Scientist: One arginine stands out at this site, flanked by leucines on a helical face of the GrpE protein from Actinomycetospora.

The target is: MIAPTAERAALVELCIDLADRLRTTGPGLRARLHRGLADVGVVPVEPDGLPFDGAHHDAVDCEPTTDPARDRTVASTERTGYLDHGHVLRRPEVVVYALETATEEDR

The starting minibinder is: RSSSSSAAKALLMRLSKLVEDILKEFEEQLEESSDEDEESDEEYEELQEFLKYVIDTFRQIIERLAQ

Modelled complex:
Amino acid sequence: MIAPTAERAALVELCIDLADRLRTTGPGLRARLHRGLADVGVVPVEPDGLPFDGAHHDAVDCEPTTDPARDRTVASTERTGYLDHGHVLRRPEVVVYALETATEEDR
Amino acid sequence: RSSSSSAAKALLMRLSKLVEDILKEFEEQLEESSDEDEESDEEYEELQEFLKYVIDTFRQIIERLAQ
Repeated sequence: MIAPTAERAALVELCIDLADRLRTTGPGLRARLHRGLADVGVVPVEPDGLPFDGAHHDAVDCEPTTDPARDRTVASTERTGYLDHGHVLRRPEVVVYALETATEEDR
Repeated sequence: RSSSSSAAKALLMRLSKLVEDILKEFEEQLEESSDEDEESDEEYEELQEFLKYVIDTFRQIIERLAQ
């Protein structure tokens, strides 16, 4: 990948934005788009259910939980992350479970 | 040796074809559900316009690379 790197990056960014928009309205089409992106070295990262890793994930919201097993795990991926030939193109934007100590205001 | 922009252009053309195929399938899905809820129509219309924008942008960039 040589001289037209800026052009490739722009087109990859458009494909990523398209995949984001297809998440709910066209998940089958999104899967096909992901396969095509993988063929050019761009792979998705969706760390749902895994421990939150602040070095590789961007937390954009928290979801409160009283379940300690969920604390600091990824509740959902709001925007899929991508690697381009192993380099971070975009970190996934995730909602992270945050353990809240139950307030004893209620019975 | 293959350090030319030909290889990069070929990859971009494969992506362009994929996006065009996705638009075609999306438009087929719209035809099957065009009588559905009007609130859904706005969401689909926005996505259709974005797909057209992506395809147009791909074509412009690929055409420039052919220069």

Where does it sit?

Colleague: That is target R32, near the binder's first helix, which also meets target L29 and L33. The second helix lies along target L11, L14 and L18. All structures and outcomes here are computed at the interface, not measured.

Scientist: Each round edits the running best, initially the starting design. Your verdict on binder S to I at position 3, E to K at 25 and Y to F at 53: help, hindrance or neither?

Colleague: A large predicted hindrance. No reliable pose emerges. Lysine would put a positive charge where binder E25 pairs with target R32, but the loop edit at 3 and the lost hydroxyl at 53 could also matter.

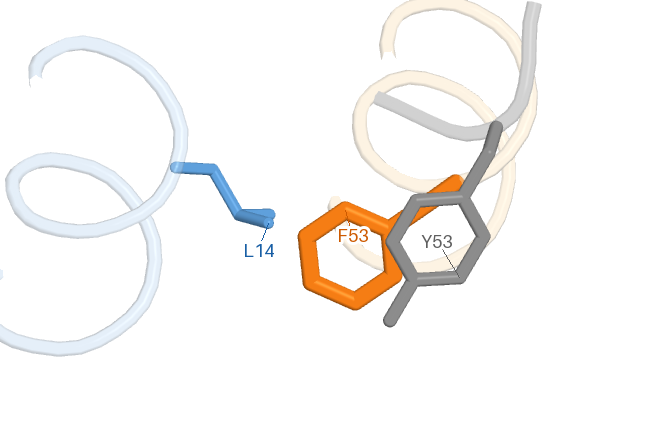
Y to F at position 53 near target L14, overlaid on the earlier pose, with old side chain gray, new orange and target blue. Each close-up shows one of several predicted models, with close polar atoms joined by dashes; the text goes by what most predictions agree on, which may be fewer bonds.

Scientist: What does E to D at position 25 do to affinity?

Colleague: It leaves predicted affinity about the same. The shorter acid loses contact with target L29 but keeps the R32 salt bridge, suggesting charge matters more than reach. We keep glutamate.

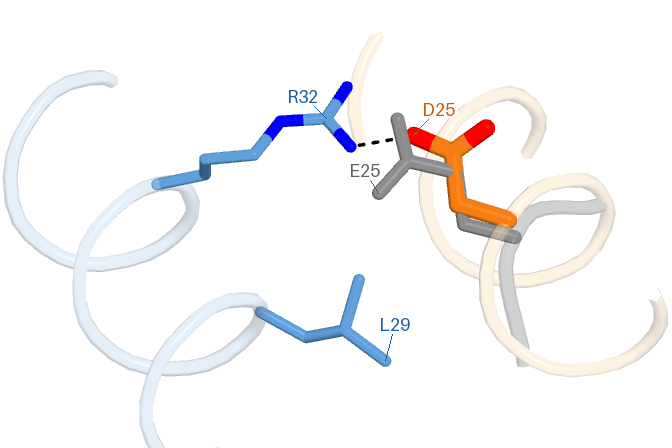
E to D at position 25, with target L29 and R32.

Scientist: Before I order V to I at position 19, I to F at 22 and E to Y at 25, do they hurt binding?

Colleague: Yes, predicted binding suffers greatly. The placement becomes uncertain. These first-helix edits add bulk and remove the partner of target R32, though their effects are inseparable here.

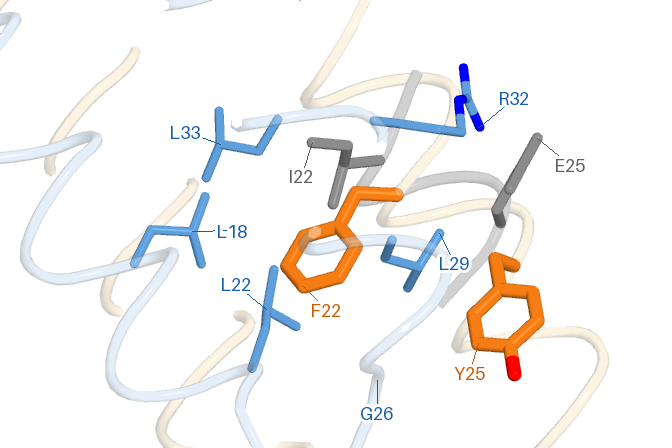
I to F at position 22 and E to Y at 25, overlaid on the earlier pose near target L29, R32 and L33.

Scientist: Is I to W at position 22 an upgrade or a downgrade?

Colleague: A steep predicted downgrade. Isoleucine nestles against target L29 and L33, while tryptophan yields no dependable pose. Its double ring is probably too large.

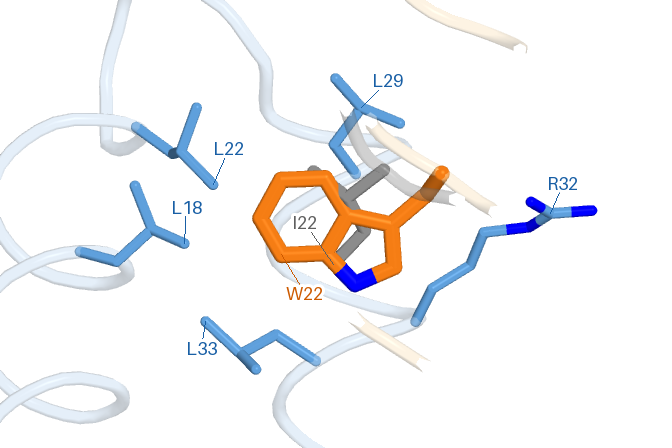
I to W at position 22, with target L18, L22, L29 and L33.

Scientist: Your verdict on L to E at position 11?

Colleague: A large predicted help, making this the running best. Leucine only grazes target V40 from the first helix. Glutamate rests against it, and binder L15 gains target L37. An acid may also suit the nearby target R8.

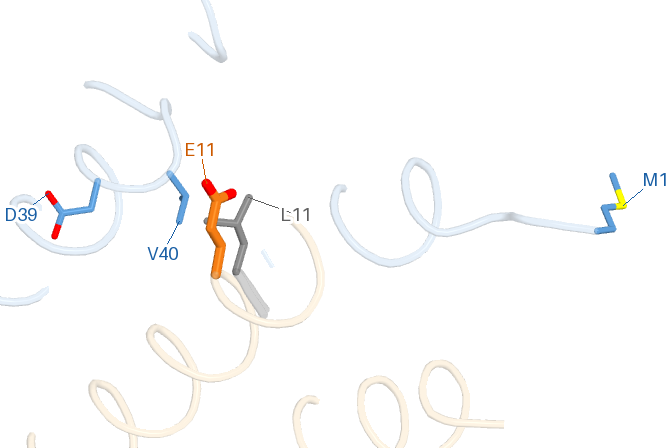
L to E at position 11, with target M1, D39 and V40.

Scientist: How does E to Y at position 25, alone, affect affinity?

Colleague: It sharply reduces predicted affinity. Tyrosine keeps target L29, reaches L22 and hydrogen-bonds to the T25 backbone, but gives up the R32 salt bridge. The additions apparently cannot replace that charge pair.

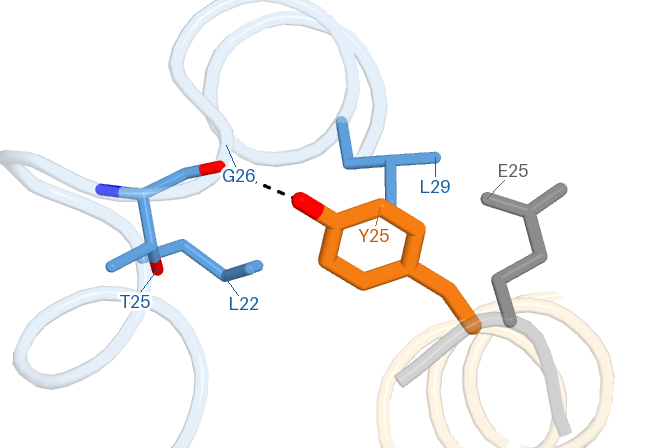
E to Y at position 25 near target L22, T25 and L29, with the old binder overlaid on the new pose.

Scientist: Does I to F at position 22, alone, hurt binding?

Colleague: Yes, badly, in the prediction. The ring trades target L33 for L18 and L22 while keeping L29, and binder L15 loses target L37. As with tryptophan, aromatic bulk seems to disturb the fit.

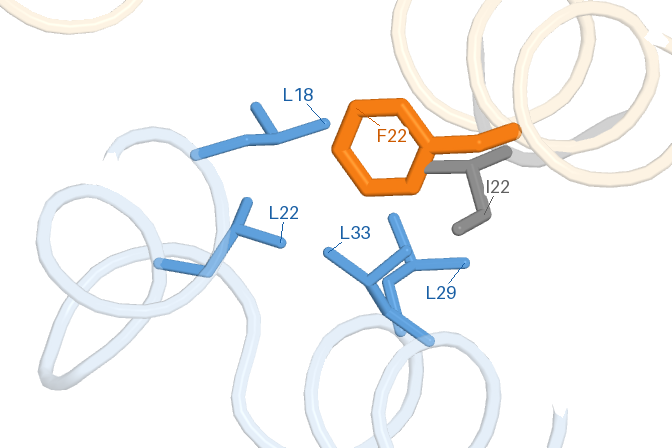
I to F at position 22, with target L18, L22, L29 and L33.

Scientist: Upgrade or downgrade for L to M at position 47?

Colleague: A predicted downgrade. This second-helix residue keeps target L22 and adds R21, but binder Y44 loses target T25. Flexible methionine may brace this end less well than branched leucine.

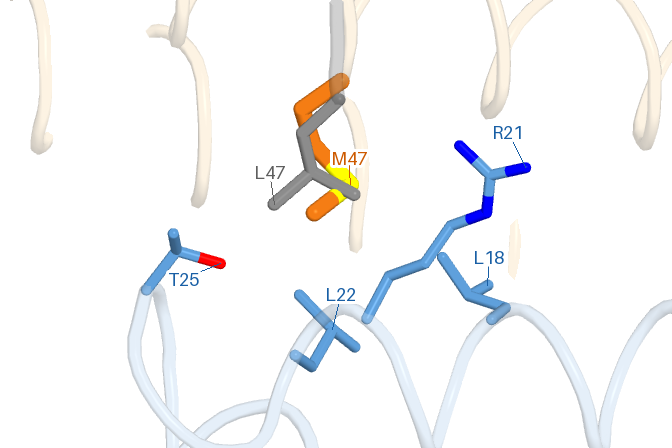
L to M at position 47, with target R21, L22 and T25.

Scientist: Your verdict on E to L at position 11, I to D at 22 and E to H at 43?

Colleague: A major predicted hindrance. No trustworthy complex emerges. This undoes the helpful glutamate and puts a charge against target L29 and L33, both plausible causes. Binder E43 only skims target T25 beforehand.

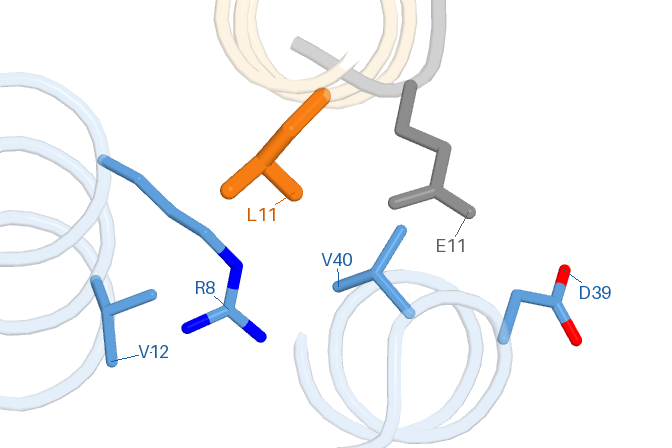
E to L at position 11, with target R8, D39 and V40.

Scientist: What happens to affinity with F to M at position 26, F to R at 50 and R to H at 64?

Colleague: Predicted affinity falls steeply. The pose is unresolved. Binder F26 had met target L29, F50 covered D17, L18 and R21, and R64 had no lasting partner. Losing both rings may strip out important nonpolar packing.

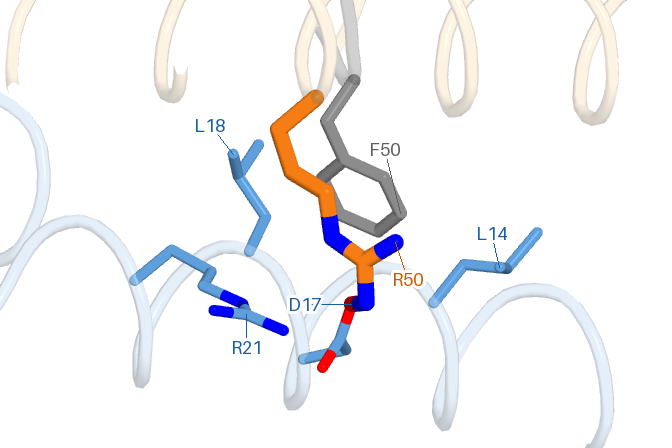
F to R at position 50, with target D17, L18 and R21.

Scientist: Would R to F at position 14, V to K at 54 and I to V at 61 hurt binding?

Colleague: Yes, predicted binding suffers heavily. Binder F14 gains target G36, D39 and V40, and K54 retains target L14 without forming a salt bridge. The smaller V61 loses target L11, and contacts elsewhere shift. No single edit can be blamed.

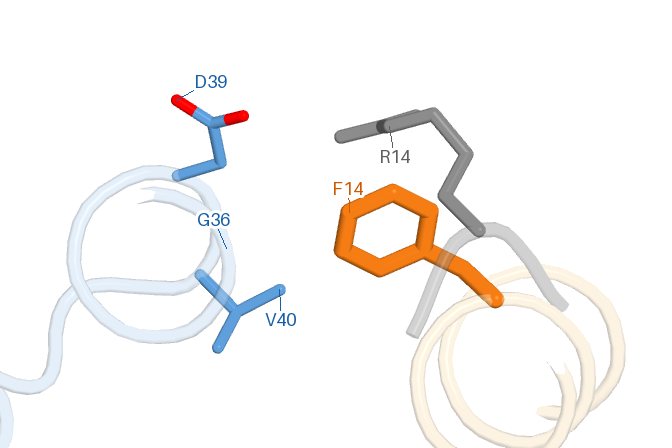
R to F at position 14, with target G36, D39 and V40.

Scientist: Upgrade or downgrade for E to D at position 11, L to D at 18 and I to V at 22?

Colleague: Neither; a sideways move in the prediction, so we leave it. Binder V22 preserves the contacts with target L29 and L33. Binder D11 only brushes V40, and D18 abandons R32 and L33, scarcely reaching G36. New contacts from binder L12 and L15 might compensate, but the tolerance is not really explained.

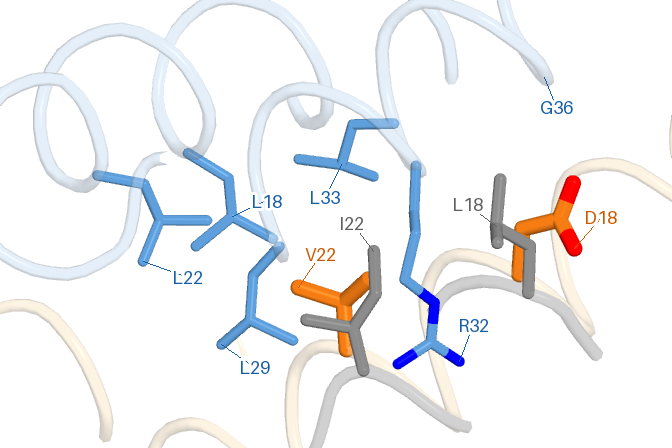
I to V at position 22 and L to D at 18, with target L29, R32, L33 and G36.

Scientist: Your verdict on E to T at position 11?

Colleague: A predicted hindrance. Threonine still meets target V40, so the contacts offer no explanation. Like leucine it is uncharged, which suggests the acid matters.

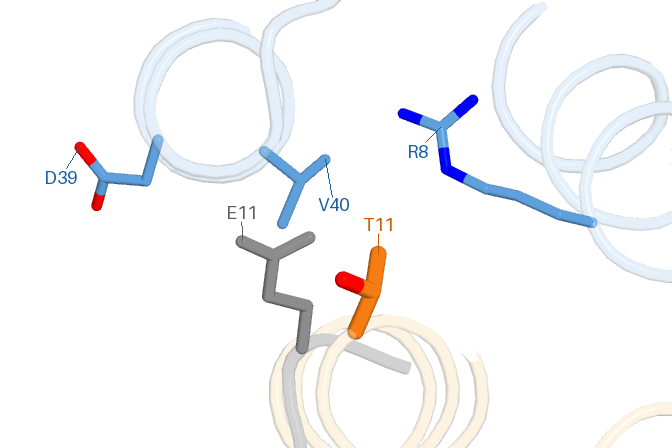
E to T at position 11, with target R8, D39 and V40.

Scientist: What do S to F at position 4, Q to L at 29 and V to K at 54 do to affinity?

Colleague: They raise predicted affinity, and all three enter the running best. Binder F4 gives an unengaged loop position contact with target A3 and P4. Binder L29 meets target T25, where glutamine only grazed target L29. Binder K54 keeps target L14, adds L18 and pairs with D17, suiting lysine's greasy stem and charged tip. The credit stays shared, especially as K54 also appeared in a losing round.

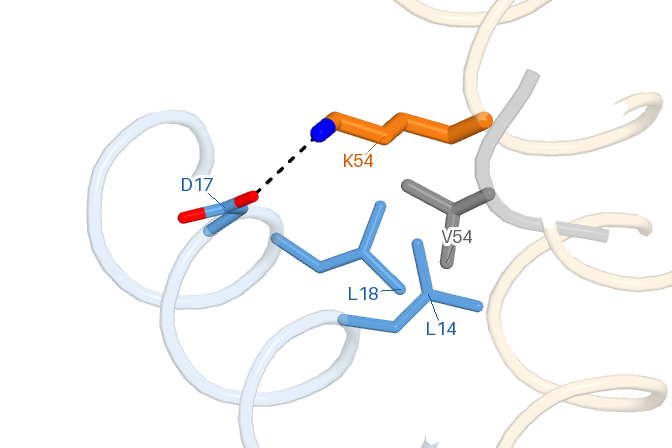
V to K at position 54 near target L14, D17 and L18, with the old binder overlaid on the new pose.

Scientist: Before I order L to V at position 18, T to L at 57 and L to N at 65, do they hurt binding?

Colleague: Yes, severely, as modelled. Binder V18 keeps target L33 and G36, and L57 gains L14. But polar N65 loses target P4, as does binder L12, while F4 loses A3. The grip on the target's opening loop may be loosening.

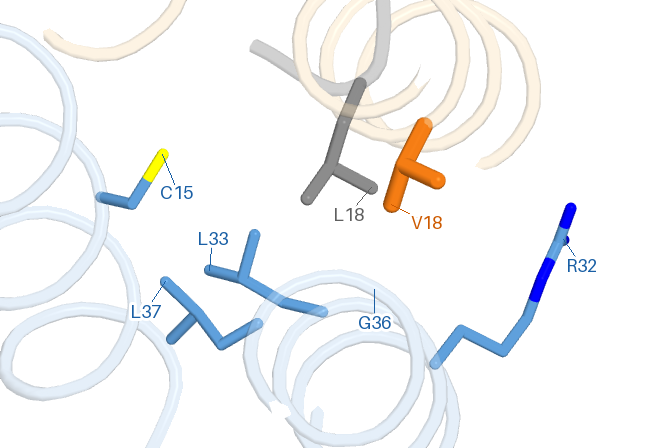
L to V at position 18, with target L33, G36 and L37.

Scientist: Upgrade or downgrade for R to M at position 1, L to V at 18 and I to W at 22?

Colleague: A large predicted downgrade. There is no credible pose. Binder R1 had no stable contact, and tryptophan, already damaging alone, is the likeliest cause. Shrinking its neighbor at 18 brings no rescue.

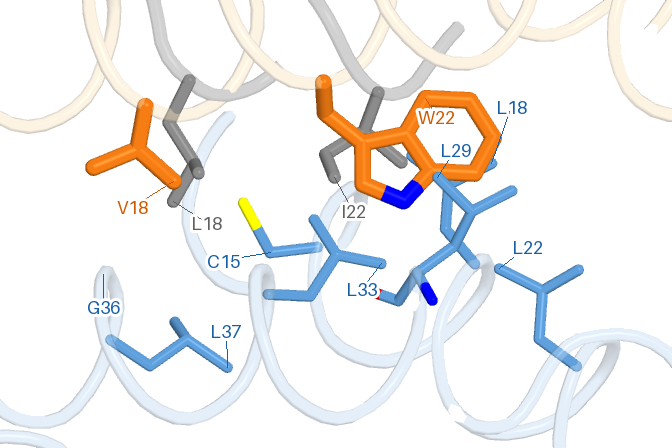
I to W at position 22 and L to V at 18, with target L22, L29 and L33.

Scientist: Your verdict on V to L at position 19?

Colleague: A large predicted hindrance. This first-helix residue keeps target L14 and adds C15, but binder K54 loses target L18. The extra carbon may crowd the packing between the helices.

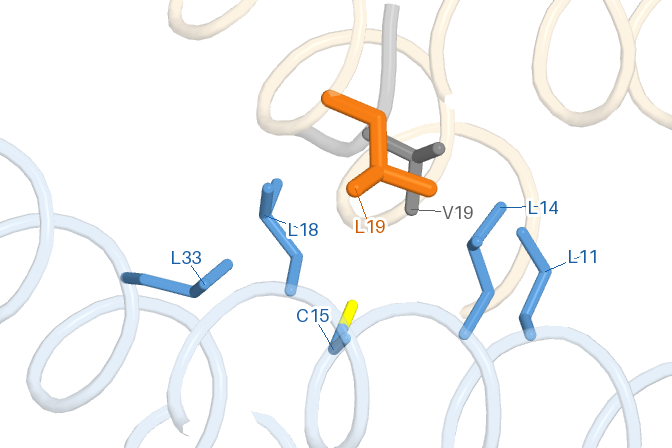
V to L at position 19, with target L14, C15 and L18.

Scientist: Which design comes out best overall?

Colleague: The one carrying L to E at position 11, S to F at 4, Q to L at 29 and V to K at 54. Its modelled interface is confident, and its predicted binding is far better than the start's.

Its sequence is: RSSFSSAAKAELMRLSKLVEDILKEFEELLEESSDEDEESDEEYEELQEFLKYKIDTFRQIIERLAQ

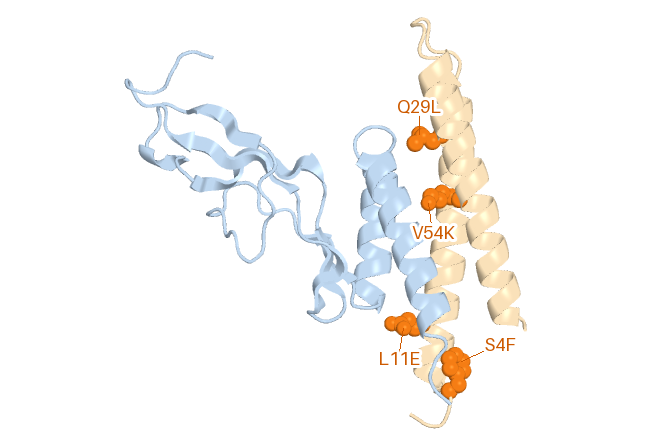
The final complex, target pale blue and binder pale orange, with side chains changed from the start as orange spheres.

Scientist: So what does this target want from a binder?

Colleague: The predictions favor a close-fitting nonpolar core edged with complementary charges. Binder position 22 suits a compact branched side chain against target L29 and L33, with valine at 19 and leucine at 47. Binder F26, F50, F58 and I61 cover the target's leucines, while F4 and L65 meet P4, though none of these is tested alone.

For charges, they favor glutamate at binder 11, which pairs with target R8 in the final model, and an acid at 25 for R32. That model also pairs binder K54 with target D17, R14 with D39 and R64 with E7, with less evidence for each individually. Avoid aromatics at 22, extra bulk at 19, methionine at 47 and giving up either acid, even for additional contacts.